Target, an HTH tetR-type domain-containing protein from Rubrobacter (possibly a single domain of it): MARRTDPEKRERILESARRVFLEDGYEGARVAKIAAGAGVAVGTLYLYFDSKDAIAGALTERFFEKISDRVVPMFADLSTPQRIEAVVDAALAVAEEERVLFEIEKLPERSAQSFREQMVGALAESLEEQGLPPNLLPGDAPVLANLLASLMERAIYECLVWRTGDIGRYRRILKRIFVRLLLDRAPV

Starting nanobody, numbered sequentially along the chain: QVQLQESGGGLVQAGGSLRLSCAASGSTLTIVRMGWYRQAPGKQRELLASISFFGFADYADSVKDRFTISRDNAKNTVYLQINSLKPEDTAVYYCNSEVKTAGGEGYEYWGQGTQVTVSS

Predicted structure:
Amino acid sequence: MARRTDPEKRERILESARRVFLEDGYEGARVAKIAAGAGVAVGTLYLYFDSKDAIAGALTERFFEKISDRVVPMFADLSTPQRIEAVVDAALAVAEEERVLFEIEKLPERSAQSFREQMVGALAESLEEQGLPPNLLPGDAPVLANLLASLMERAIYECLVWRTGDIGRYRRILKRIFVRLLLDRAPV
Amino acid sequence: QVQLQESGGGLVQAGGSLRLSCAASGSTLTIVRMGWYRQAPGKQRELLASISFFGFADYADSVKDRFTISRDNAKNTVYLQINSLKPEDTAVYYCNSEVKTAGGEGYEYWGQGTQVTVSS
Repeated sequence: MARRTDPEKRERILESARRVFLEDGYEGARVAKIAAGAGVAVGTLYLYFDSKDAIAGALTERFFEKISDRVVPMFADLSTPQRIEAVVDAALAVAEEERVLFEIEKLPERSAQSFREQMVGALAESLEEQGLPPNLLPGDAPVLANLLASLMERAIYECLVWRTGDIGRYRRILKRIFVRLLLDRAPV
Repeated sequence: QVQLQESGGGLVQAGGSLRLSCAASGSTLTIVRMGWYRQAPGKQRELLASISFFGFADYADSVKDRFTISRDNAKNTVYLQINSLKPEDTAVYYCNSEVKTAGGEGYEYWGQGTQVTVSS
């Protein structure tokens, strides 16, 4: 049977869920509170999402769609410091917009691992295609990409989840690290 | 620039299955979404399924229980498994890619299409 698709109402439900998950945690979040925050009846919410898990899944999808749209294409050209720095800025901006996903333990484990592997693979492919950094041994690009992703993830957790890190300092240092690692001309 | 090459079409008996492939080449890291469309004679082209870089698929209601889209990023190829085929599924099937450049501009690319014919 055809489902009614009202993108504005769907987005309101997702934004309400984001706030409720951040305020009450995933386990404490209640569908009734999410519906109220979206300005819809509970029955209306269930026309869009079958469960709290389905809502959280949609938030995960939104996060990775933003990464796909705003970050992954940038990997196609990492030839200047400015382009590398823009990747750091874009990744942190998306993470900040979708911070709730890093706090929801139930969802990210399997999906996040798969997405991380795909992002690392894309970055590794880009590094190999562009010959970055100079003198990188064949086969090392996946390892370097994985380590760069790990540094980004650590900054996100320190600054946006655990709130023990200063995002301005992490952003600045990440940019320095990534630019030097990818554009370093030191001989092997 | 992205180039798309479809394959896997052909003649099949009703109730049968086909697997369509769409291989992408060129600036493939800029592809944010790939999709399959079809157009029967005298009909408008309709979206059947699409899949994002990270594997999130959407399906038209008319096909979601019979068609499966999947993506192999290592091969830059998207597949459409079409099962339980009916004569009404006879059409030219087109692959589409939505591209966003490193600078943020959006583009759309199409393959030339592959014919699927379902006989009774």

The site was a largely helical surface, with a hydrophobic patch (F64, V72, F115, A122) bordered by acidic residues (E61, E65, D69). The binder's CDR2 laid F53, F54 and F56 on the patch, its R33 and S52 engaged target E65, and its CDR3 reached target P73, M74 and D77. All structures and binding effects described here were computed, not measured.

Round 1 tried F54V in CDR2, and the short version was likely no change in binding. The phenylalanine had packed on target F64, I67, S68, V72, F115 and Q118. Valine kept F115, picked up E65 and moved its backbone hydrogen bond from Q118 to S114. New contacts elsewhere, including binder F56 on target S111 and binder D61 with target T5, may have offset the lost ring. The edit was not kept.

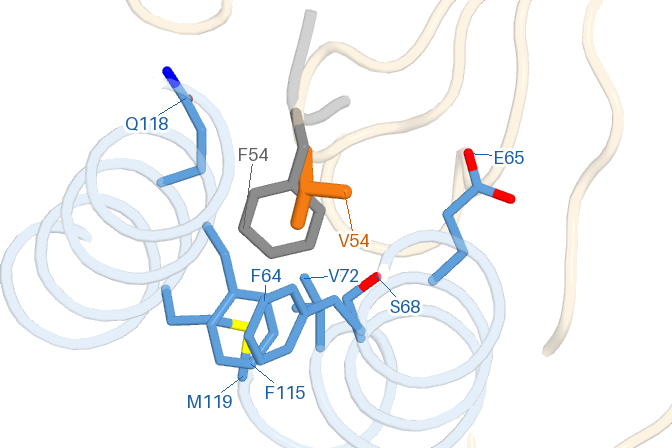
F54V, with the old side chain in gray, the new one in orange and target residues including F64, E65, F115 and Q118 in blue. These views use one predicted model apiece and draw its polar contacts as dashes; some don't hold up in repeat predictions, and the text doesn't count them.

Carrying S52G in round 2, the binder was predicted to bind better than the starting design. This CDR2 serine had hydrogen-bonded to target E65, which glycine only grazed. A lost bond does not explain a gain, but glycine's small size and backbone freedom may have helped the loop settle. This became the best design so far.

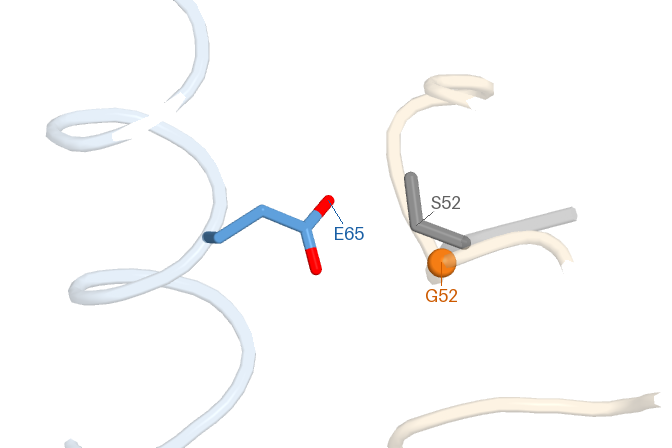
S52G beside target E65.

The bottom line on round 3's F53V was much poorer predicted binding. The CDR2 ring had rested on target V72, Q118 and A122, and with valine the binder could not be placed reliably. A short, branched side chain probably could not span that part of the patch.

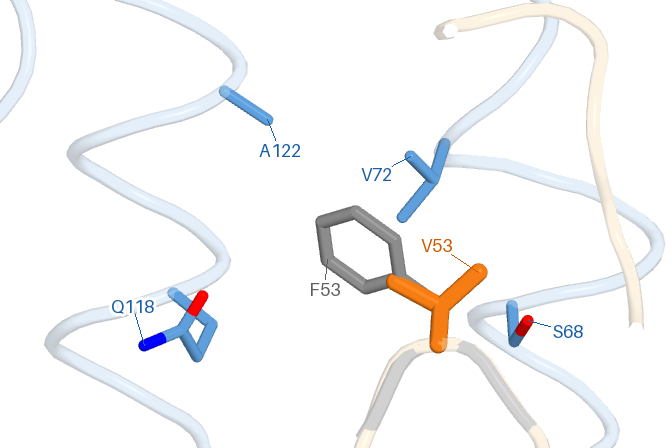
F53V, laid onto the earlier design's pose, with target S68, V72, Q118 and A122.

When A102R was made in round 4, modelled affinity fell sharply and no dependable complex emerged. The CDR3 alanine had nestled against target M74, A76 and D77, its backbone hydrogen-bonded to R83. Arginine might have paired with D77, but it was probably too bulky and brought a positive charge near R83.

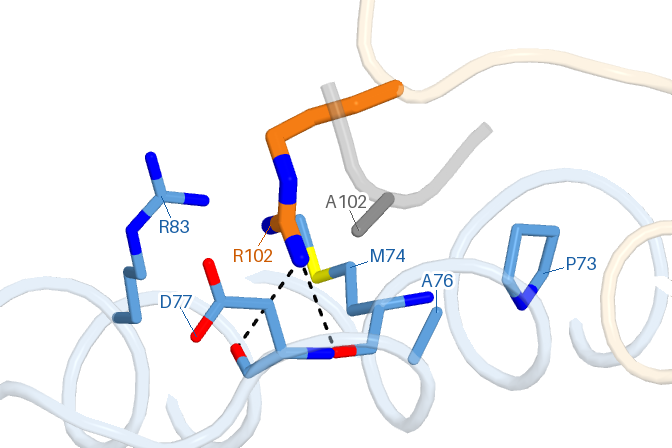
A102R with target P73, M74, A76, D77 and R83.

Round 5 combined L29P, G52R and G103S, and predicted affinity declined from the best design so far. In CDR1, proline gave up the leucine's packing on target A122, E125 and S126. The new CDR2 arginine formed salt bridges with target E61 and E65, but binder R33 lost its own to E65, and binder F54 left target V72. Serine in CDR3 only brushed target R83, as glycine had. No single edit could be blamed, and none was kept.

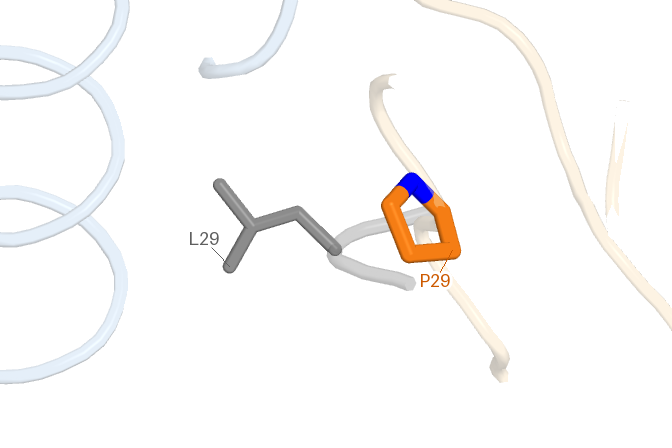
L29P, with the old binder laid onto the new pose and no target residue close enough to draw.

Round 6 tried V99A, which in short meant likely better binding. Neither side chain at this CDR3 position made lasting contact with the target. Elsewhere, binder F54 regained a backbone hydrogen bond to target Q118, while binder A102 came off target M74. The benefit was presumably indirect, perhaps through loop shape. V99A joined S52G in the best design so far.

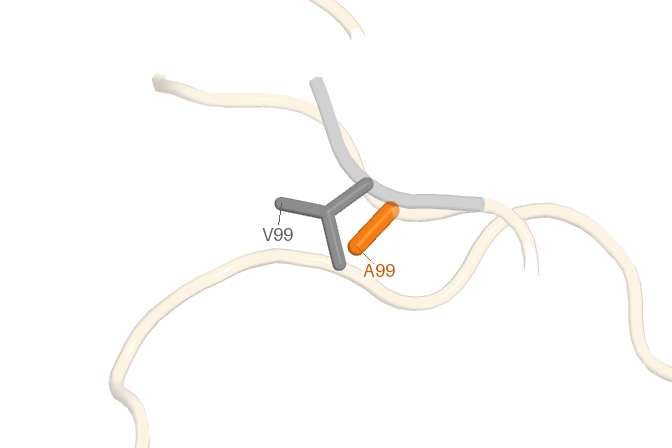
V99A, with no target residue close enough to draw.

With T101M in round 7, the binder's predicted binding was impaired relative to the best design so far. Threonine and methionine alike only skimmed target P73, and binder A102 recovered its packing on target M74. The contacts did not explain the loss, though threonine may have supported the shape of CDR3.

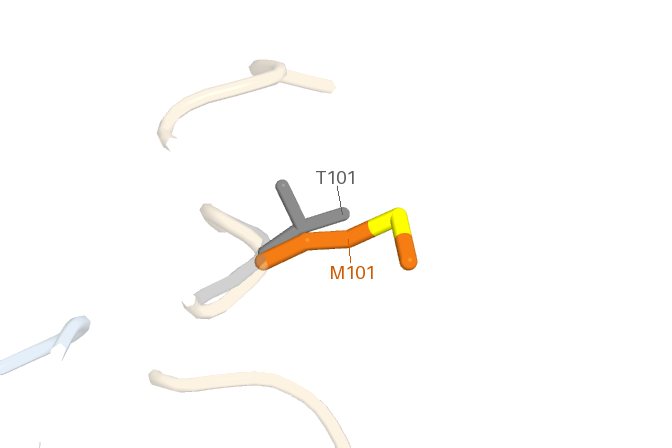
T101M, with no target residue near enough to show.

For V32H in round 8, the bottom line was far poorer modelled binding. The CDR1 valine had lightly touched target S68, D69 and P73, and histidine left the binder without a convincing placement. A larger, polar ring may have crowded the target helix or disturbed CDR1 itself.

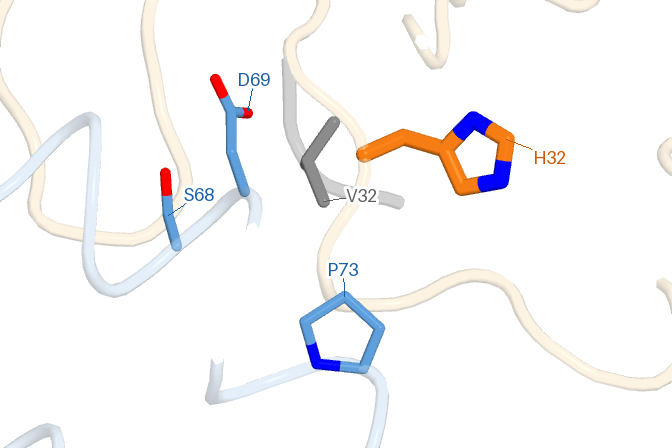
V32H, laid onto the earlier design's pose, with target S68, D69 and P73.

When F54V, E98R and G103D were made together in round 9, predicted affinity climbed. Valine gave up the ring's broad packing and settled on target E65, S114 and F115, with backbone hydrogen bonds to E65 and S114. In CDR3, position 98 had no stable target contact before or after, while the new aspartate formed a salt bridge with target R83, which glycine had only grazed.

Binder T30 and V32 also gained packing on target V72 and P73 respectively, and the backbone of binder F53 bonded to target E65. Binder R33 lost its salt bridge to E65, and binder A102 its packing on target D77. The new charge pair was a plausible contributor, but no edit could be credited alone, and F54V had been neutral on the starting design. All three were carried into the best design so far.

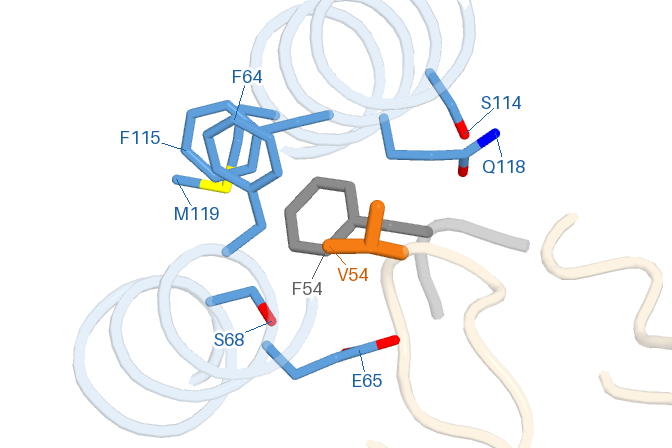
F54V with target residues including F64, E65, S114, F115 and Q118.

Round 10's T101K brought a steep decline in computed affinity, with no trustworthy pose. The threonine had made only glancing contact with target P73, so lost contacts were no explanation. Together with T101M, this suggested that long side chains did not suit this point in CDR3.

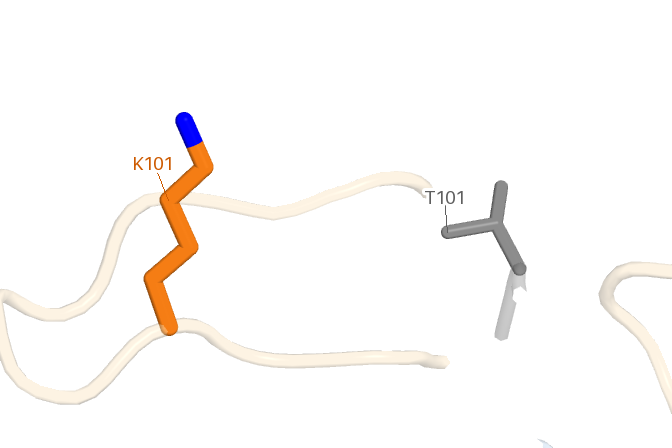
T101K, laid onto the earlier design's pose, with no target residue close enough to draw.

The short version for G52N, in round 11, was likely much worse binding. Glycine had sat just within reach of target E65, and with asparagine the complex became uncertain. The neighboring CDR2 backbone now hydrogen-bonded to E65, an arrangement that a side chain here may have disturbed.

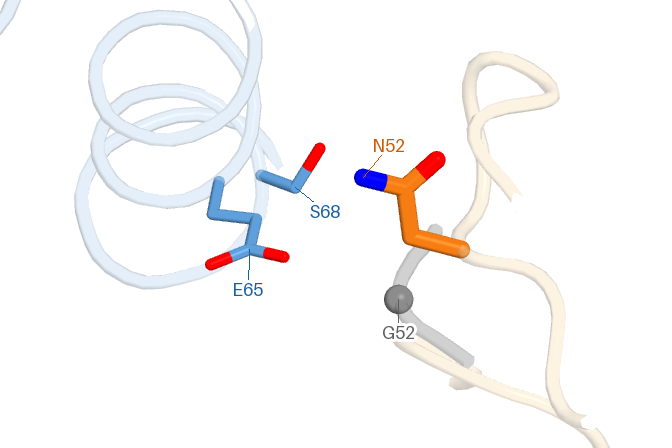
G52N with target E65 and S68.

Carrying V32N, G52K and F56N in round 12, the binder was predicted to bind far more weakly and had no settled position. Binder V32 had packed on target D69 and P73, G52 had lain beside target E65, and F56 had covered target E61, F64, E65 and S111. Two nonpolar contacts turned polar as the glycine gained a long side chain, and any of these could have been responsible.

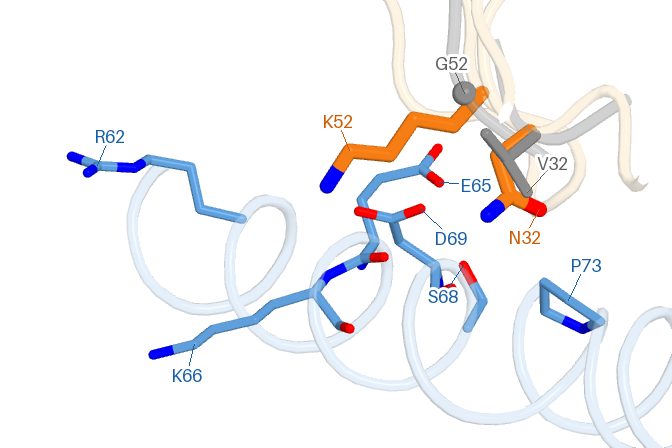
V32N and G52K, laid onto the earlier design's pose, with target residues including E65, S68, D69 and P73.

Round 13 tried R33T, T101I and A102W, and the bottom line was much poorer expected binding. The original residues had touched the target only lightly: R33 at E65, T101 at P73, and A102 around P73, M74, A76, D77 and R83. The variant could not be docked with confidence. Tryptophan may have been too large, as suspected for arginine at 102, but the effects could not be separated.

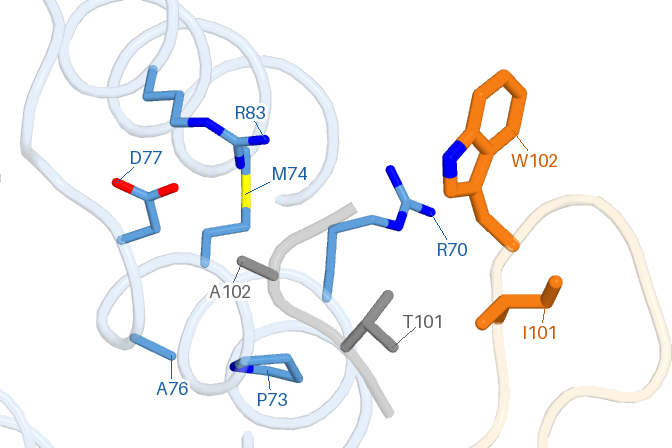
A102W and T101I, laid onto the earlier design's pose, with target residues including P73, M74, D77 and R83.

When round 14 introduced F53D, F56I and D103S, predicted affinity dropped steeply and no credible pose remained. The edits removed the ring on target V72, Q118 and A122, the ring on target F64, and the charge paired with target R83. Aspartate at 53 also put a negative charge near the acidic helix. Each change was plausibly costly, but none was isolated.

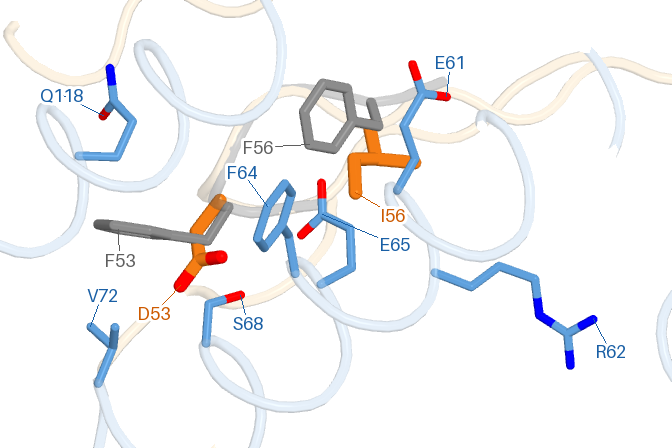
F53D and F56I, laid onto the earlier design's pose, with target residues including E61, F64, E65, V72 and Q118.

In round 15, F56Y left computed affinity far below that of the best design so far, with the binder's placement in doubt. The phenylalanine had packed on target E61, F64, E65 and S111, its backbone bonded to E65. Tyrosine added only a hydroxyl, which may have lacked room or been buried without a partner.

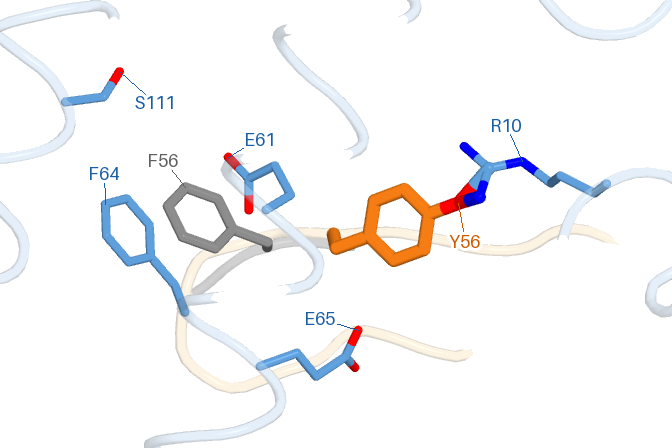
F56Y with target R10, E61, F64, E65 and S111.

Round 16 tried F53N, and the short version was likely far worse binding, without a well-defined complex. The ring had packed on target V72, Q118 and A122 while its backbone bonded to E65. Asparagine could in principle keep that bond but not the packing. Since nonpolar valine had also fared badly, the position seemed to need size as well as hydrophobicity.

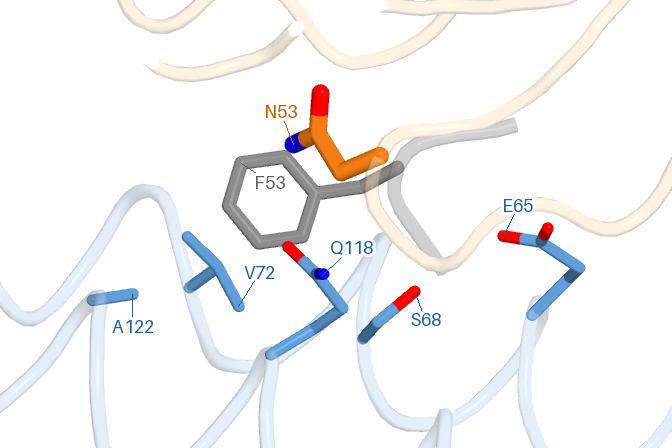
F53N, laid onto the earlier design's pose, with target E65, S68, V72, Q118 and A122.

The best design overall came from round 9 and carried S52G, F54V, E98R, V99A and G103D. It was predicted to bind far better than the start, though its modelled interface was only moderately confident.

Final sequence: QVQLQESGGGLVQAGGSLRLSCAASGSTLTIVRMGWYRQAPGKQRELLASIGFVGFADYADSVKDRFTISRDNAKNTVYLQINSLKPEDTAVYYCNSRAKTADGEGYEYWGQGTQVTVSS

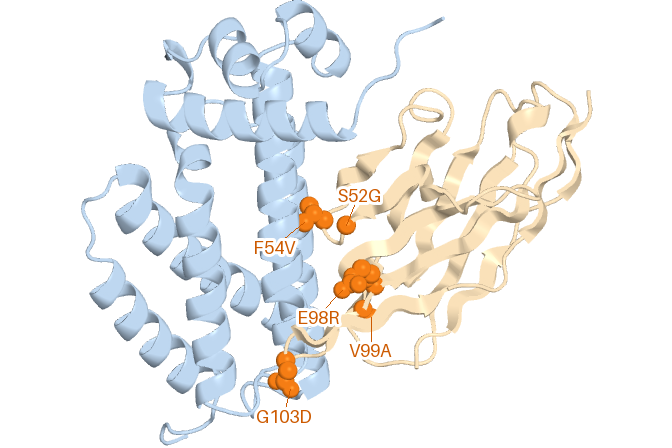
The final complex, with the target in pale blue, the binder in pale orange and side chains that differ from the start as orange spheres.

Against this target, the predictions favored a CDR2 with phenylalanine at 53, on target V72, Q118 and A122, and at 56, against target F64. Position 54 tolerated either valine or phenylalanine, and glycine did best at 52. In the final design, target E65 was held by the backbone of binder residues 53 to 56. Around this core, binder T30 and V32 packed near target P73, while binder D61 and N73 hydrogen-bonded to target T5 and Q118 respectively. CDR3 matched the local charges, with binder K100 on target D69 and binder D103 on target R83, though neither pair was tested alone. Alanine was preferred over valine at 99.

The predictions argued against smaller or polar residues at binder position 53, even an added hydroxyl at 56, and a side chain at 52. They also disfavored replacing binder V32, T101 or A102 with anything larger, however lightly those residues touched the target.